The target is translation initiation factor IF-3.

Target sequence: MLSEVNKISKNFAINQEIREKEVRLISSTGEQLGVVSGRDAQRMADEAELDLVMISPNAKPPVCKIMDYGKFIYEQSKKEKEAKKKQKVISVKEIRVSPTIEKHDLEIKAKNAKKFLEAGDKVKITVRFRGREAEHSHVGVKILDSFLAQLEEVCSVEKPAKLEGRNMIMILAPKKA

Starting minibinder sequence: SLPLIREKVRVRKAYRKEFIKLVQEIVRRGGEGTPNLQRKAEFLFEEMRKTKRQITEEKRKLQ

Predicted complex (target, then binder):
């Protein structure tokens, strides 16, 4: 469920929509001007060529601020759009193989990796060794070289093959077009 | 001149009203709007800034 915090700015009552007899007024610079009539608040906003905006309708009396409302909601919408963009999670798809993988099975795995890379995802390819297989890690290098050869047109190597414990890991990133 | 200043203030006020309606429509559509709405909002935003600069400069000429 998306939280309410990701919504673009709240729709405030502005200008002629504000009919309260008295409001607590905040100036465009943030100065508290005290409680004034709704008419005087609107007049002050008009003289400044700005808007009267009811920012706290449930306060007693309601709180209003003089501001450029169009600029406020526009800049808020741009901030939220940029924040959503920065929160995008980079997807890394993991493909696991054994050091004894047969050629046609490796080709199937490479075909799947190609799809992930074409979709913009990174691929983490892991050769998992069991028991004494780790003593022959050069087999993992050969497998990963064969795997990479099938993907040359769609990827670049972000992290080269490295043995980490009993796993030999290589990370591939999509090729920049 | 004072008549020129009054005209630019009037034009800018119209831009401000239109801009608020446009941005409210973008927000109503989930914050994205269409490419056309986004371009129009950017255009109006820049026109309001330009008009404000012109008003400020014309007022300085009266000093």
């Amino acid at each position: 469920m998306l939280s309410e915090v990701n919504k673009i700015s709240k729709n405030f009552a502005i200008n002629q929509e504000i009919r309260e007899k008295e409001v607590r007024l905040i100036s465009s610079t943030g100065e508290q001007l005290g409680v004034v009539s709704g008419r005087d608040a609107q007049r002050m906003a008009d003289e400044a060529e700005l808007d009267l905006v009811m920012i706290s309708p449930n306060a007693k009396p309601p709180v209003c601020k003089i501001m450029d409302y169009g600029k406020f909601i526009y800049e808020q919408s741009k901030k939220e759009k940029e924040a959503k963009k920065k929160q995008k999670v980079i997807s890394v798809k993991e493909i696991r193989v054994s050091p004894t993988i047969e050629k046609h099975d490796l080709e199937i795995k490479a075909k799947n990796a190609k799809k992930f890379l074409e979709a913009g995802d990174k691929v983490k390819i892991t050769v998992r060794f069991r028991g004494r297989e780790a003593e022959h890690s050069h087999v993992g290098v050969k497998i990963l070289d064969s795997f990479l050869a099938q993907l040359e047109e769609v990827c670049s190597v972000e992290k080269p093959a490295k043995l980490e414990g009993r796993n030999m890991i290589m990370i591939l990133a999509p090729k920049k077009a | 001149s004072l008549p020129l200043i009054r005209e630019k203030v009037r034009v800018r006020k119209a831009y401000r009203k239109e801009f608020i309606k446009l941005v409210q429509e973008i927000v109503r559509r989930g914050g994205e709007g269409t490419p056309n709405l986004q371009r129009k909002a950017e255009f109006l935003f820049e026109e309001m800034r330009k008009t404000k600069r012109q008003i400020t400069e014309e007022k300085r000429k009266l000093q």

All structures and shifts in binding described here are computational predictions, unconfirmed by measurement.

The first trial makes the change Leu2Glu in the starting design, the initial incumbent. Leu2 sits early in the binder's first helix and has no lasting contact with the target. What happens to predicted binding is that it stays roughly put. Glu2 finds no partner either. Elsewhere, binder Ile20 meets target Tyr69, and binder Lys52 and Lys59 form salt bridges with target Glu49, but without evident benefit. The change is not kept.

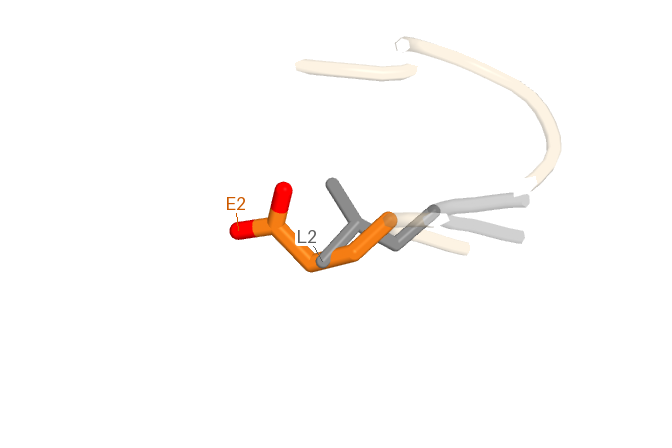
Leu2Glu is shown with the old side chain gray and the new one orange; target residues, blue in these close-ups, are too distant to appear here. These views use one predicted model apiece and draw its polar contacts as dashes; some don't hold up in repeat predictions, and the text doesn't count them.

Val23Trp changes a first-helix residue that rests against target Ile73 and Tyr74. Predicted binding under this change is severely impaired, and the binder has no reliable placement. The space beside this target helix probably suits a compact hydrophobic side chain but cannot hold an indole ring. Val23 stays.

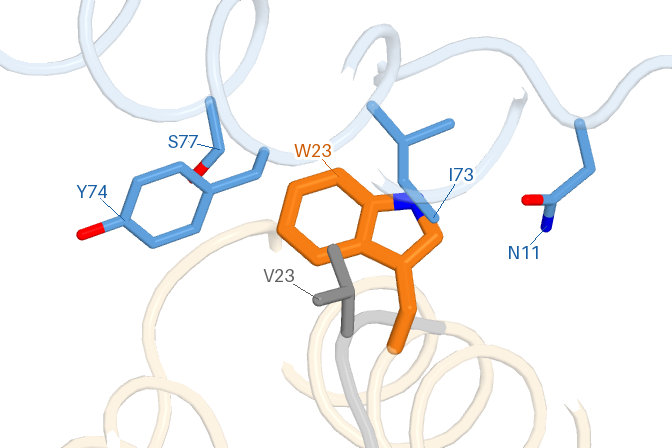
Val23Trp is shown with target Asn11, Ile73, Tyr74 and Ser77.

Arg16Lys alters a first-helix arginine that forms a salt bridge with target Asp51, lies against target Leu50 and hydrogen-bonds to that leucine's backbone. The likely effect is that binding gets much weaker. No convincing complex emerges, and the arginine is retained. Lysine keeps the positive charge, so the site seems also to need arginine's reach or its flat guanidinium group, which can donate several hydrogen bonds at once.

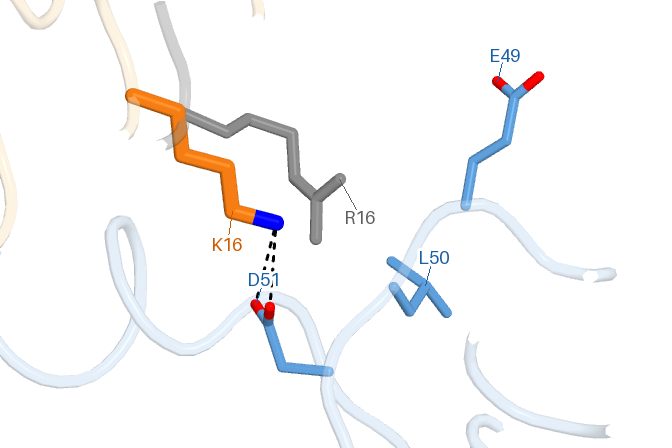
Arg16Lys is shown with target Glu49, Leu50 and Asp51.

Ile20Tyr+Phe45Ile changes both binder helices. Ile20, in the first, touches target Ile14, while Phe45, in the second, leans on target Lys71 and Tyr74. The variant's predicted affinity is far lower than the incumbent's, and its position on the target is uncertain. Crowding at position 20 or lost aromatic packing at position 45 could be responsible, but this trial cannot separate them. Both changes are dropped.

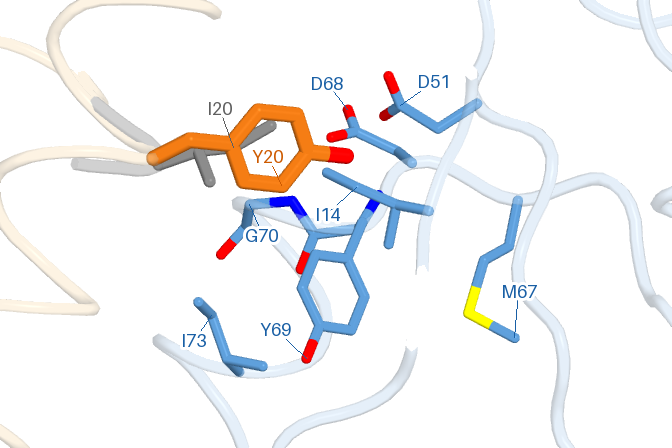
Ile20Tyr, from the double variant overlaid on the earlier pose, is shown with target residues including Ile14, Tyr69 and Ile73.

Next comes Arg12Ala+Gly31Glu. Arg12, in the first helix, only grazes target Glu49 and Asp68, and Gly31, in the binder's loop, has no regular partner. The modeled complex suggests that the pair loosens binding relative to the incumbent, so it is set aside. Glu31 hydrogen-bonds to target Ser77 and touches target Lys81, and binder Ile20 reaches target Tyr69. However, Ala12 makes no stable contact, and binder Arg16 loses its hold on target Leu50. Both changes make the binder more negative, which may be unwelcome near the target's acidic patch, though neither can be blamed individually.

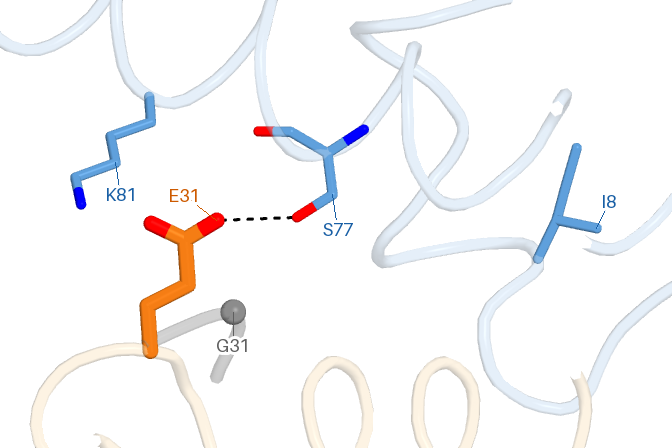
Gly31Glu is shown with target Ile8, Ser77 and Lys81.

Arg16Tyr returns to the binder arginine that engages target Leu50 and Asp51. Predicted binding goes down sharply. The binder adopts a different pose, with Tyr16 against target Ile14 and Tyr69 and hydrogen-bonded to target Glu17. A neutral ring cannot replace the salt bridge, which may help fix the original orientation. The incumbent stands.

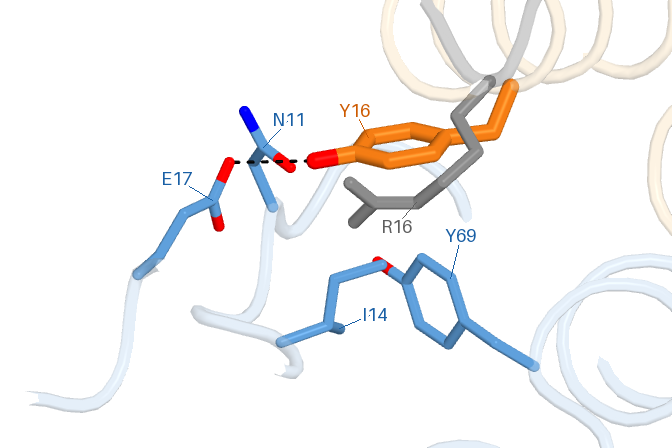
Arg16Tyr is shown with target Asn11, Ile14, Glu17 and Tyr69, the old binder overlaid on the new pose.

Ile20Tyr is now tried alone, replacing the binder side chain that touches target Ile14. Binding in the model is heavily impaired, with no dependable pose, and the change is discarded. The larger, more polar tyrosine probably fits poorly in this space. It would be enough to account for the earlier Ile20Tyr+Phe45Ile result, leaving the effect of Phe45Ile unknown.

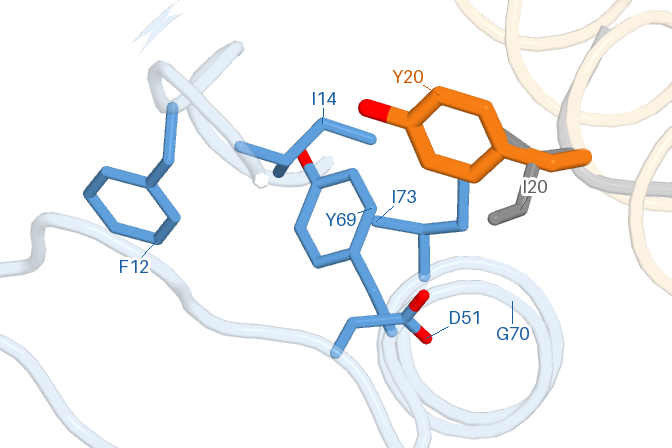
Ile20Tyr, overlaid on the earlier pose, is shown with target residues including Phe12, Ile14, Tyr69 and Gly70.

Glu42Arg+Lys59Leu alters the binder's second helix, where Glu42 brushes target Tyr74 and Lys59 has no persistent contact. The expected effect is that binding gets far weaker. The variant cannot be placed with confidence and is not kept. An arginine at position 42 might be repelled by the lysine-rich target helix around Tyr74, although a contribution from Lys59Leu cannot be excluded.

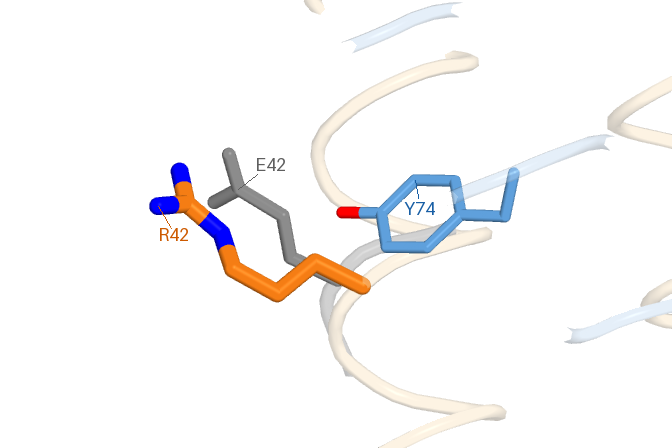
Glu42Arg, overlaid on the earlier pose, is shown with target Tyr74.

Gln24Arg replaces a first-helix glutamine in glancing contact with target Asn11, Tyr69 and Ile73. The variant's computed affinity is higher than the incumbent's. Arg24 forms a salt bridge with target Glu17, hydrogen-bonds to the backbone of target Phe12 and lies along target Ile14. The longer, charged side chain apparently reaches partners in this target loop that glutamine leaves unused. Gln24Arg is carried forward in the new incumbent.

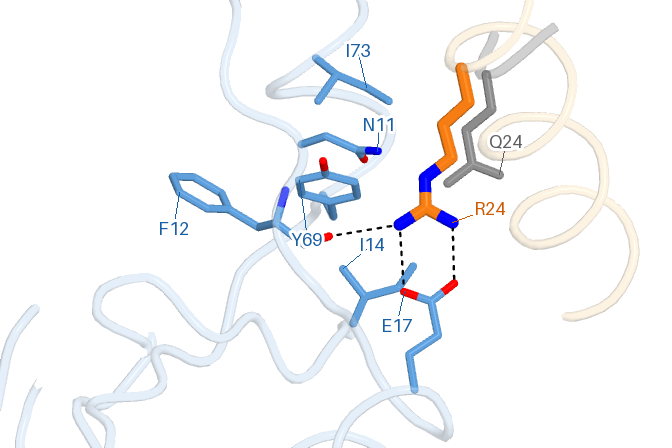
Gln24Arg is shown with target residues including Asn11, Phe12, Ile14 and Glu17.

Arg16Asp reverses the charge of the binder residue that contacts target Leu50 and Asp51. Modeling suggests that this greatly loosens binding, and it yields no trustworthy pose. Aspartate is probably too short to make arginine's contacts, and it brings a negative charge toward target Asp51. Arg16 remains.

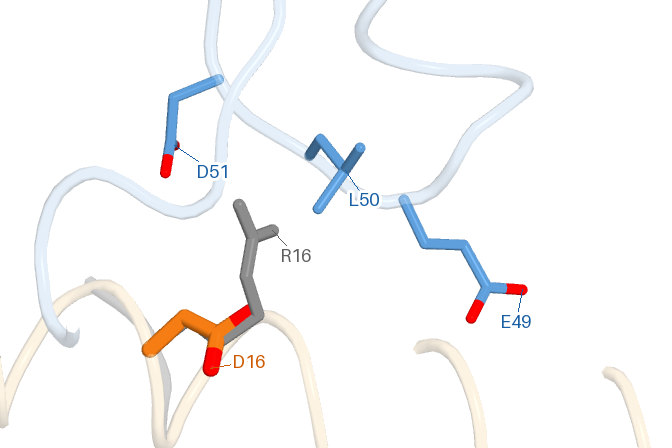
Arg16Asp, overlaid on the earlier pose, is shown with target Glu49, Leu50 and Asp51.

Val9Ile slightly enlarges a first-helix residue that rests on target Glu49. Predicted binding stays about where it was. Ile9 touches the same residue, so the extra carbon seems to find nothing useful to do, and the incumbent keeps valine.

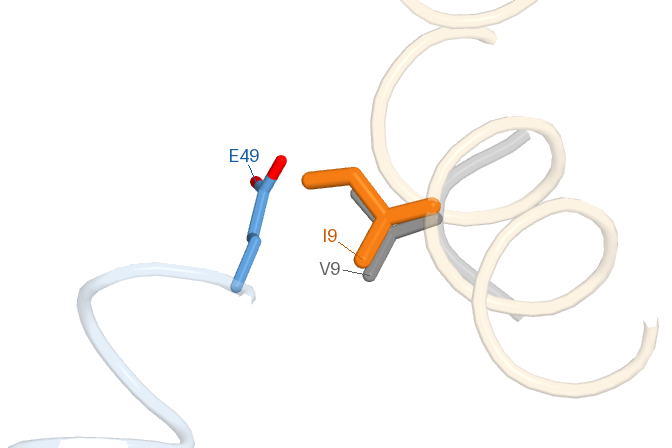
Val9Ile is shown with target Glu49.

Gly30Glu adds a side chain in the binder's loop, where the glycine backbone hydrogen-bonds to target Lys84. Modeled binding is essentially preserved. Glu30 forms a salt bridge with target Lys7 in place of that hydrogen bond, plausibly an even trade of polar contacts. The change is not adopted.

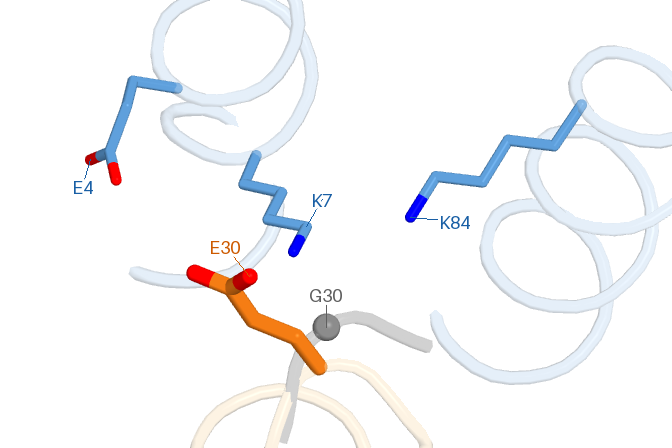
Gly30Glu is shown with target Glu4, Lys7 and Lys84.

Arg12Phe+Arg16Tyr puts two aromatic rings on the first helix. Binder Arg12 lightly touches target Glu49, while binder Arg16 holds target Leu50 and Asp51. The likely effect is that binding gets much weaker, and the pair is rejected. Phe12 has no steady partner, and Tyr16 presses against target Asp51 and Gly70, hydrogen-bonding to both. The binder shifts, gaining contacts with target Asn11, Ile73 and Lys84, while its Val9, Ile20 and Val23 part from target Glu49, Ile14 and Tyr74, respectively. Given its earlier result alone, Arg16Tyr could explain the decline.

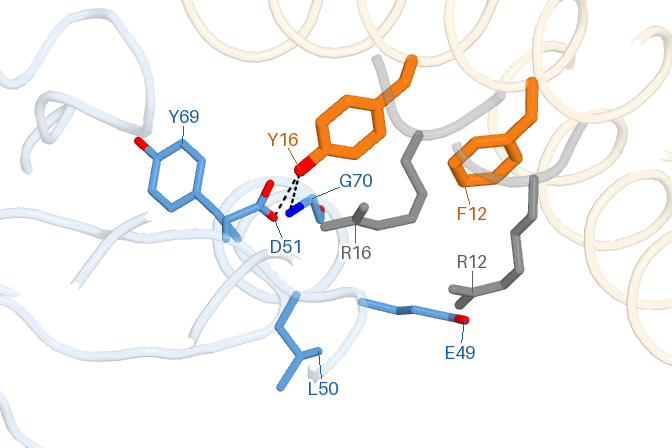
Arg12Phe+Arg16Tyr is shown with target Glu49, Leu50, Asp51, Tyr69 and Gly70.

Phe19Leu+Glu42Asp trims a side chain on each binder helix. Phe19 lies against target Gly70 and Tyr74, and Glu42 only skims target Tyr74 and Lys78. Compared with the incumbent's, this variant's predicted affinity is higher. Leu19 keeps the same partners, while Asp42 touches and hydrogen-bonds to target Tyr74 and forms a salt bridge with target Lys78.

Other binder residues adjust too: Ala41 meets target Tyr74, Arg12 pairs with target Asp68, and Arg16 settles against target Asp51. Arg16 gives up its hydrogen bond to target Leu50, and Arg24 its contact with target Ile14. The smaller side chains may let the helices seat more snugly around target Tyr74, but neither change can be credited alone. Both join Gln24Arg in the new incumbent.

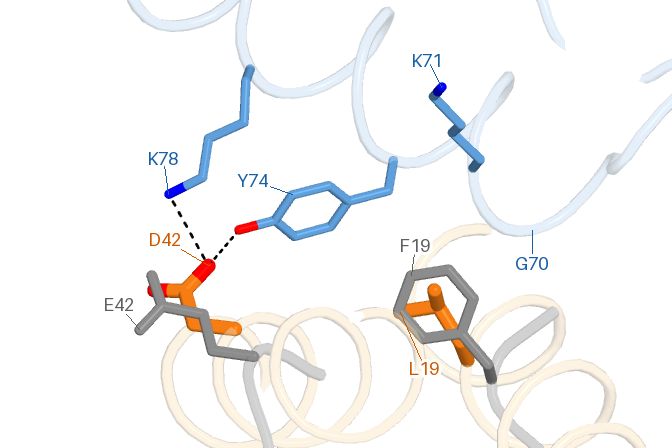
Phe19Leu+Glu42Asp is shown with target Gly70, Lys71, Tyr74 and Lys78.

Val9Ile is tried on this updated binder, whose Val9 still touches target Glu49. The modeled complex suggests no real change in binding. Isoleucine again reproduces valine's contact without adding another, and it is not kept.

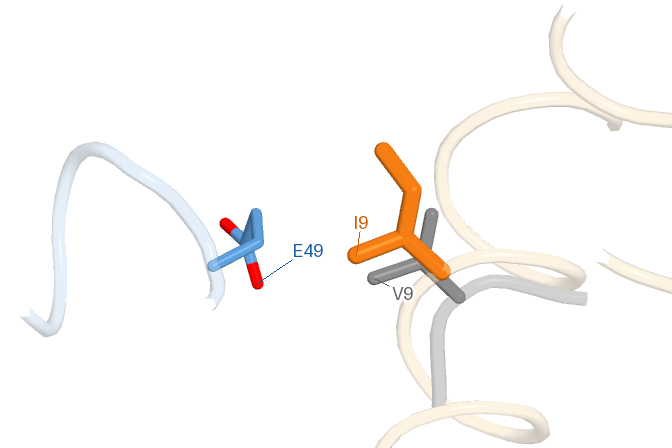
Val9Ile is shown beside target Glu49.

Arg24Leu replaces the binder arginine that now hydrogen-bonds to target Asn11 and the backbone of target Phe12, and pairs with target Glu17. What happens to predicted binding is that it goes down. Leu24 rests on target Ile73 instead, and binder Ile20 loses touch with target Ile14. Hydrophobic packing apparently cannot make up for the lost polar network, so Arg24 stays.

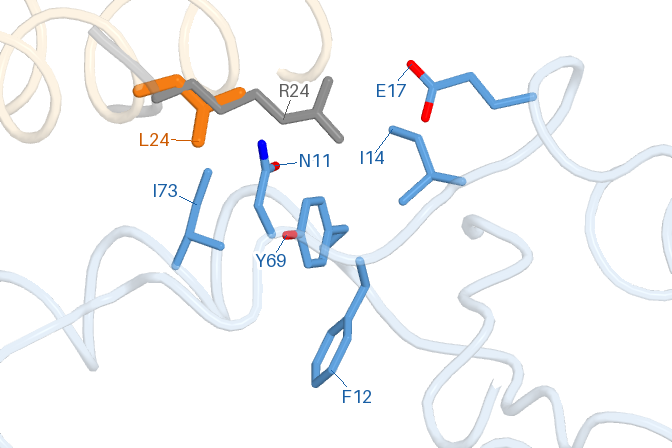
Arg24Leu is shown with target residues including Asn11, Phe12, Glu17 and Ile73.

Val9Ile+Lys50Arg combines two conservative changes. Binder Val9 touches target Glu49, whereas Lys50, in the second helix, has no sustained target contact. Predicted binding is largely preserved. Ile9 keeps valine's partner and Arg50 gains none, which probably explains the lack of effect. The incumbent is unchanged.

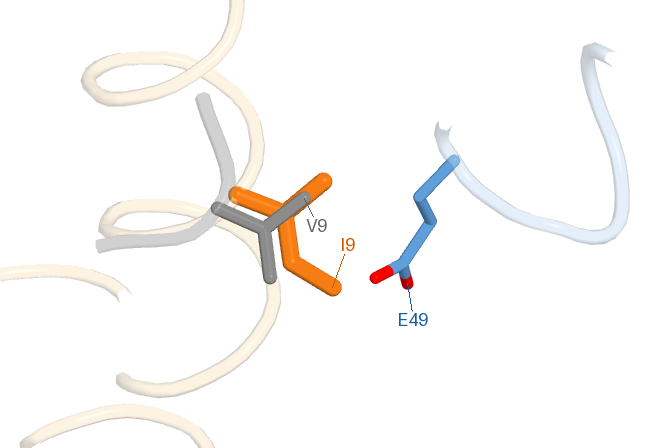
Val9Ile, from the paired variant, is shown with target Glu49.

Thr56Val swaps a hydroxyl for a methyl group at a second-helix position that does not regularly meet the target. The expected effect is that binding gets neither appreciably stronger nor weaker. Val56 likewise remains unengaged, and the threonine is retained.

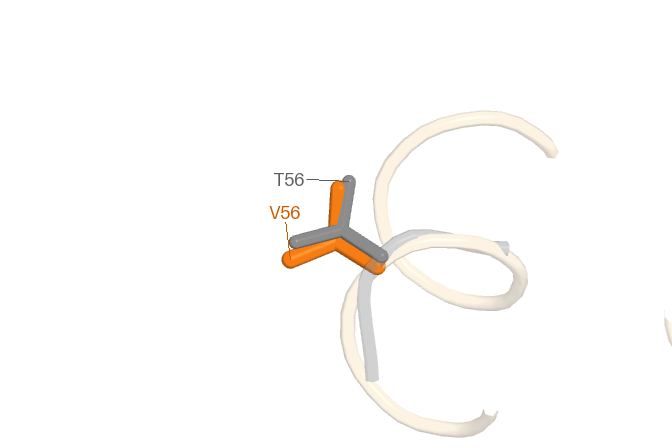
Thr56Val is shown with no target residue near enough to draw.

The best design overall is Phe19Leu+Gln24Arg+Glu42Asp, which has a confidently modeled interface and is predicted to bind far better than the starting design.

Final sequence: SLPLIREKVRVRKAYRKELIKLVREIVRRGGEGTPNLQRKADFLFEEMRKTKRQITEEKRKLQ

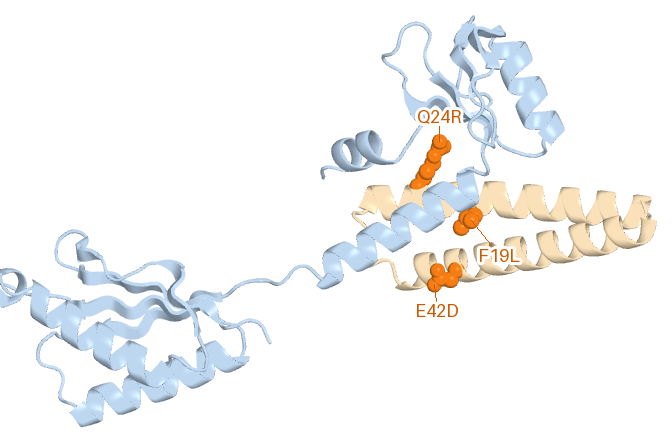
The whole final complex is shown with the target pale blue, the binder pale orange and the side chains that differ from the start as orange spheres.

The predictions favor a binder with a compact hydrophobic center flanked by charges complementary to the target's. At the center, binder Leu19, Ile20 and Val23 together cover target Ile14, Tyr69, Gly70, Ile73 and Tyr74, with binder Ala41 and Phe45 also bordering Tyr74. Modest aliphatic side chains appear to suit those first-helix positions, whereas tyrosine at 20 and tryptophan at 23 are strongly disfavored.

Facing the target's acidic residues, the predictions favor arginine at binder position 16, for target Asp51 and the nearby backbone, and at position 24, for target Glu17, Asn11 and Phe12. Replacing either is best avoided, and at 16 even lysine falls far short. Binder Arg12, paired with target Asp68, and binder Asp42, engaging target Tyr74 and Lys78, also look worth keeping, although their evidence, like that for Leu19, comes only from combined changes. The changes tried at binder positions 2, 9, 30, 50 and 56 offer little predicted gain, even when a new salt bridge appears.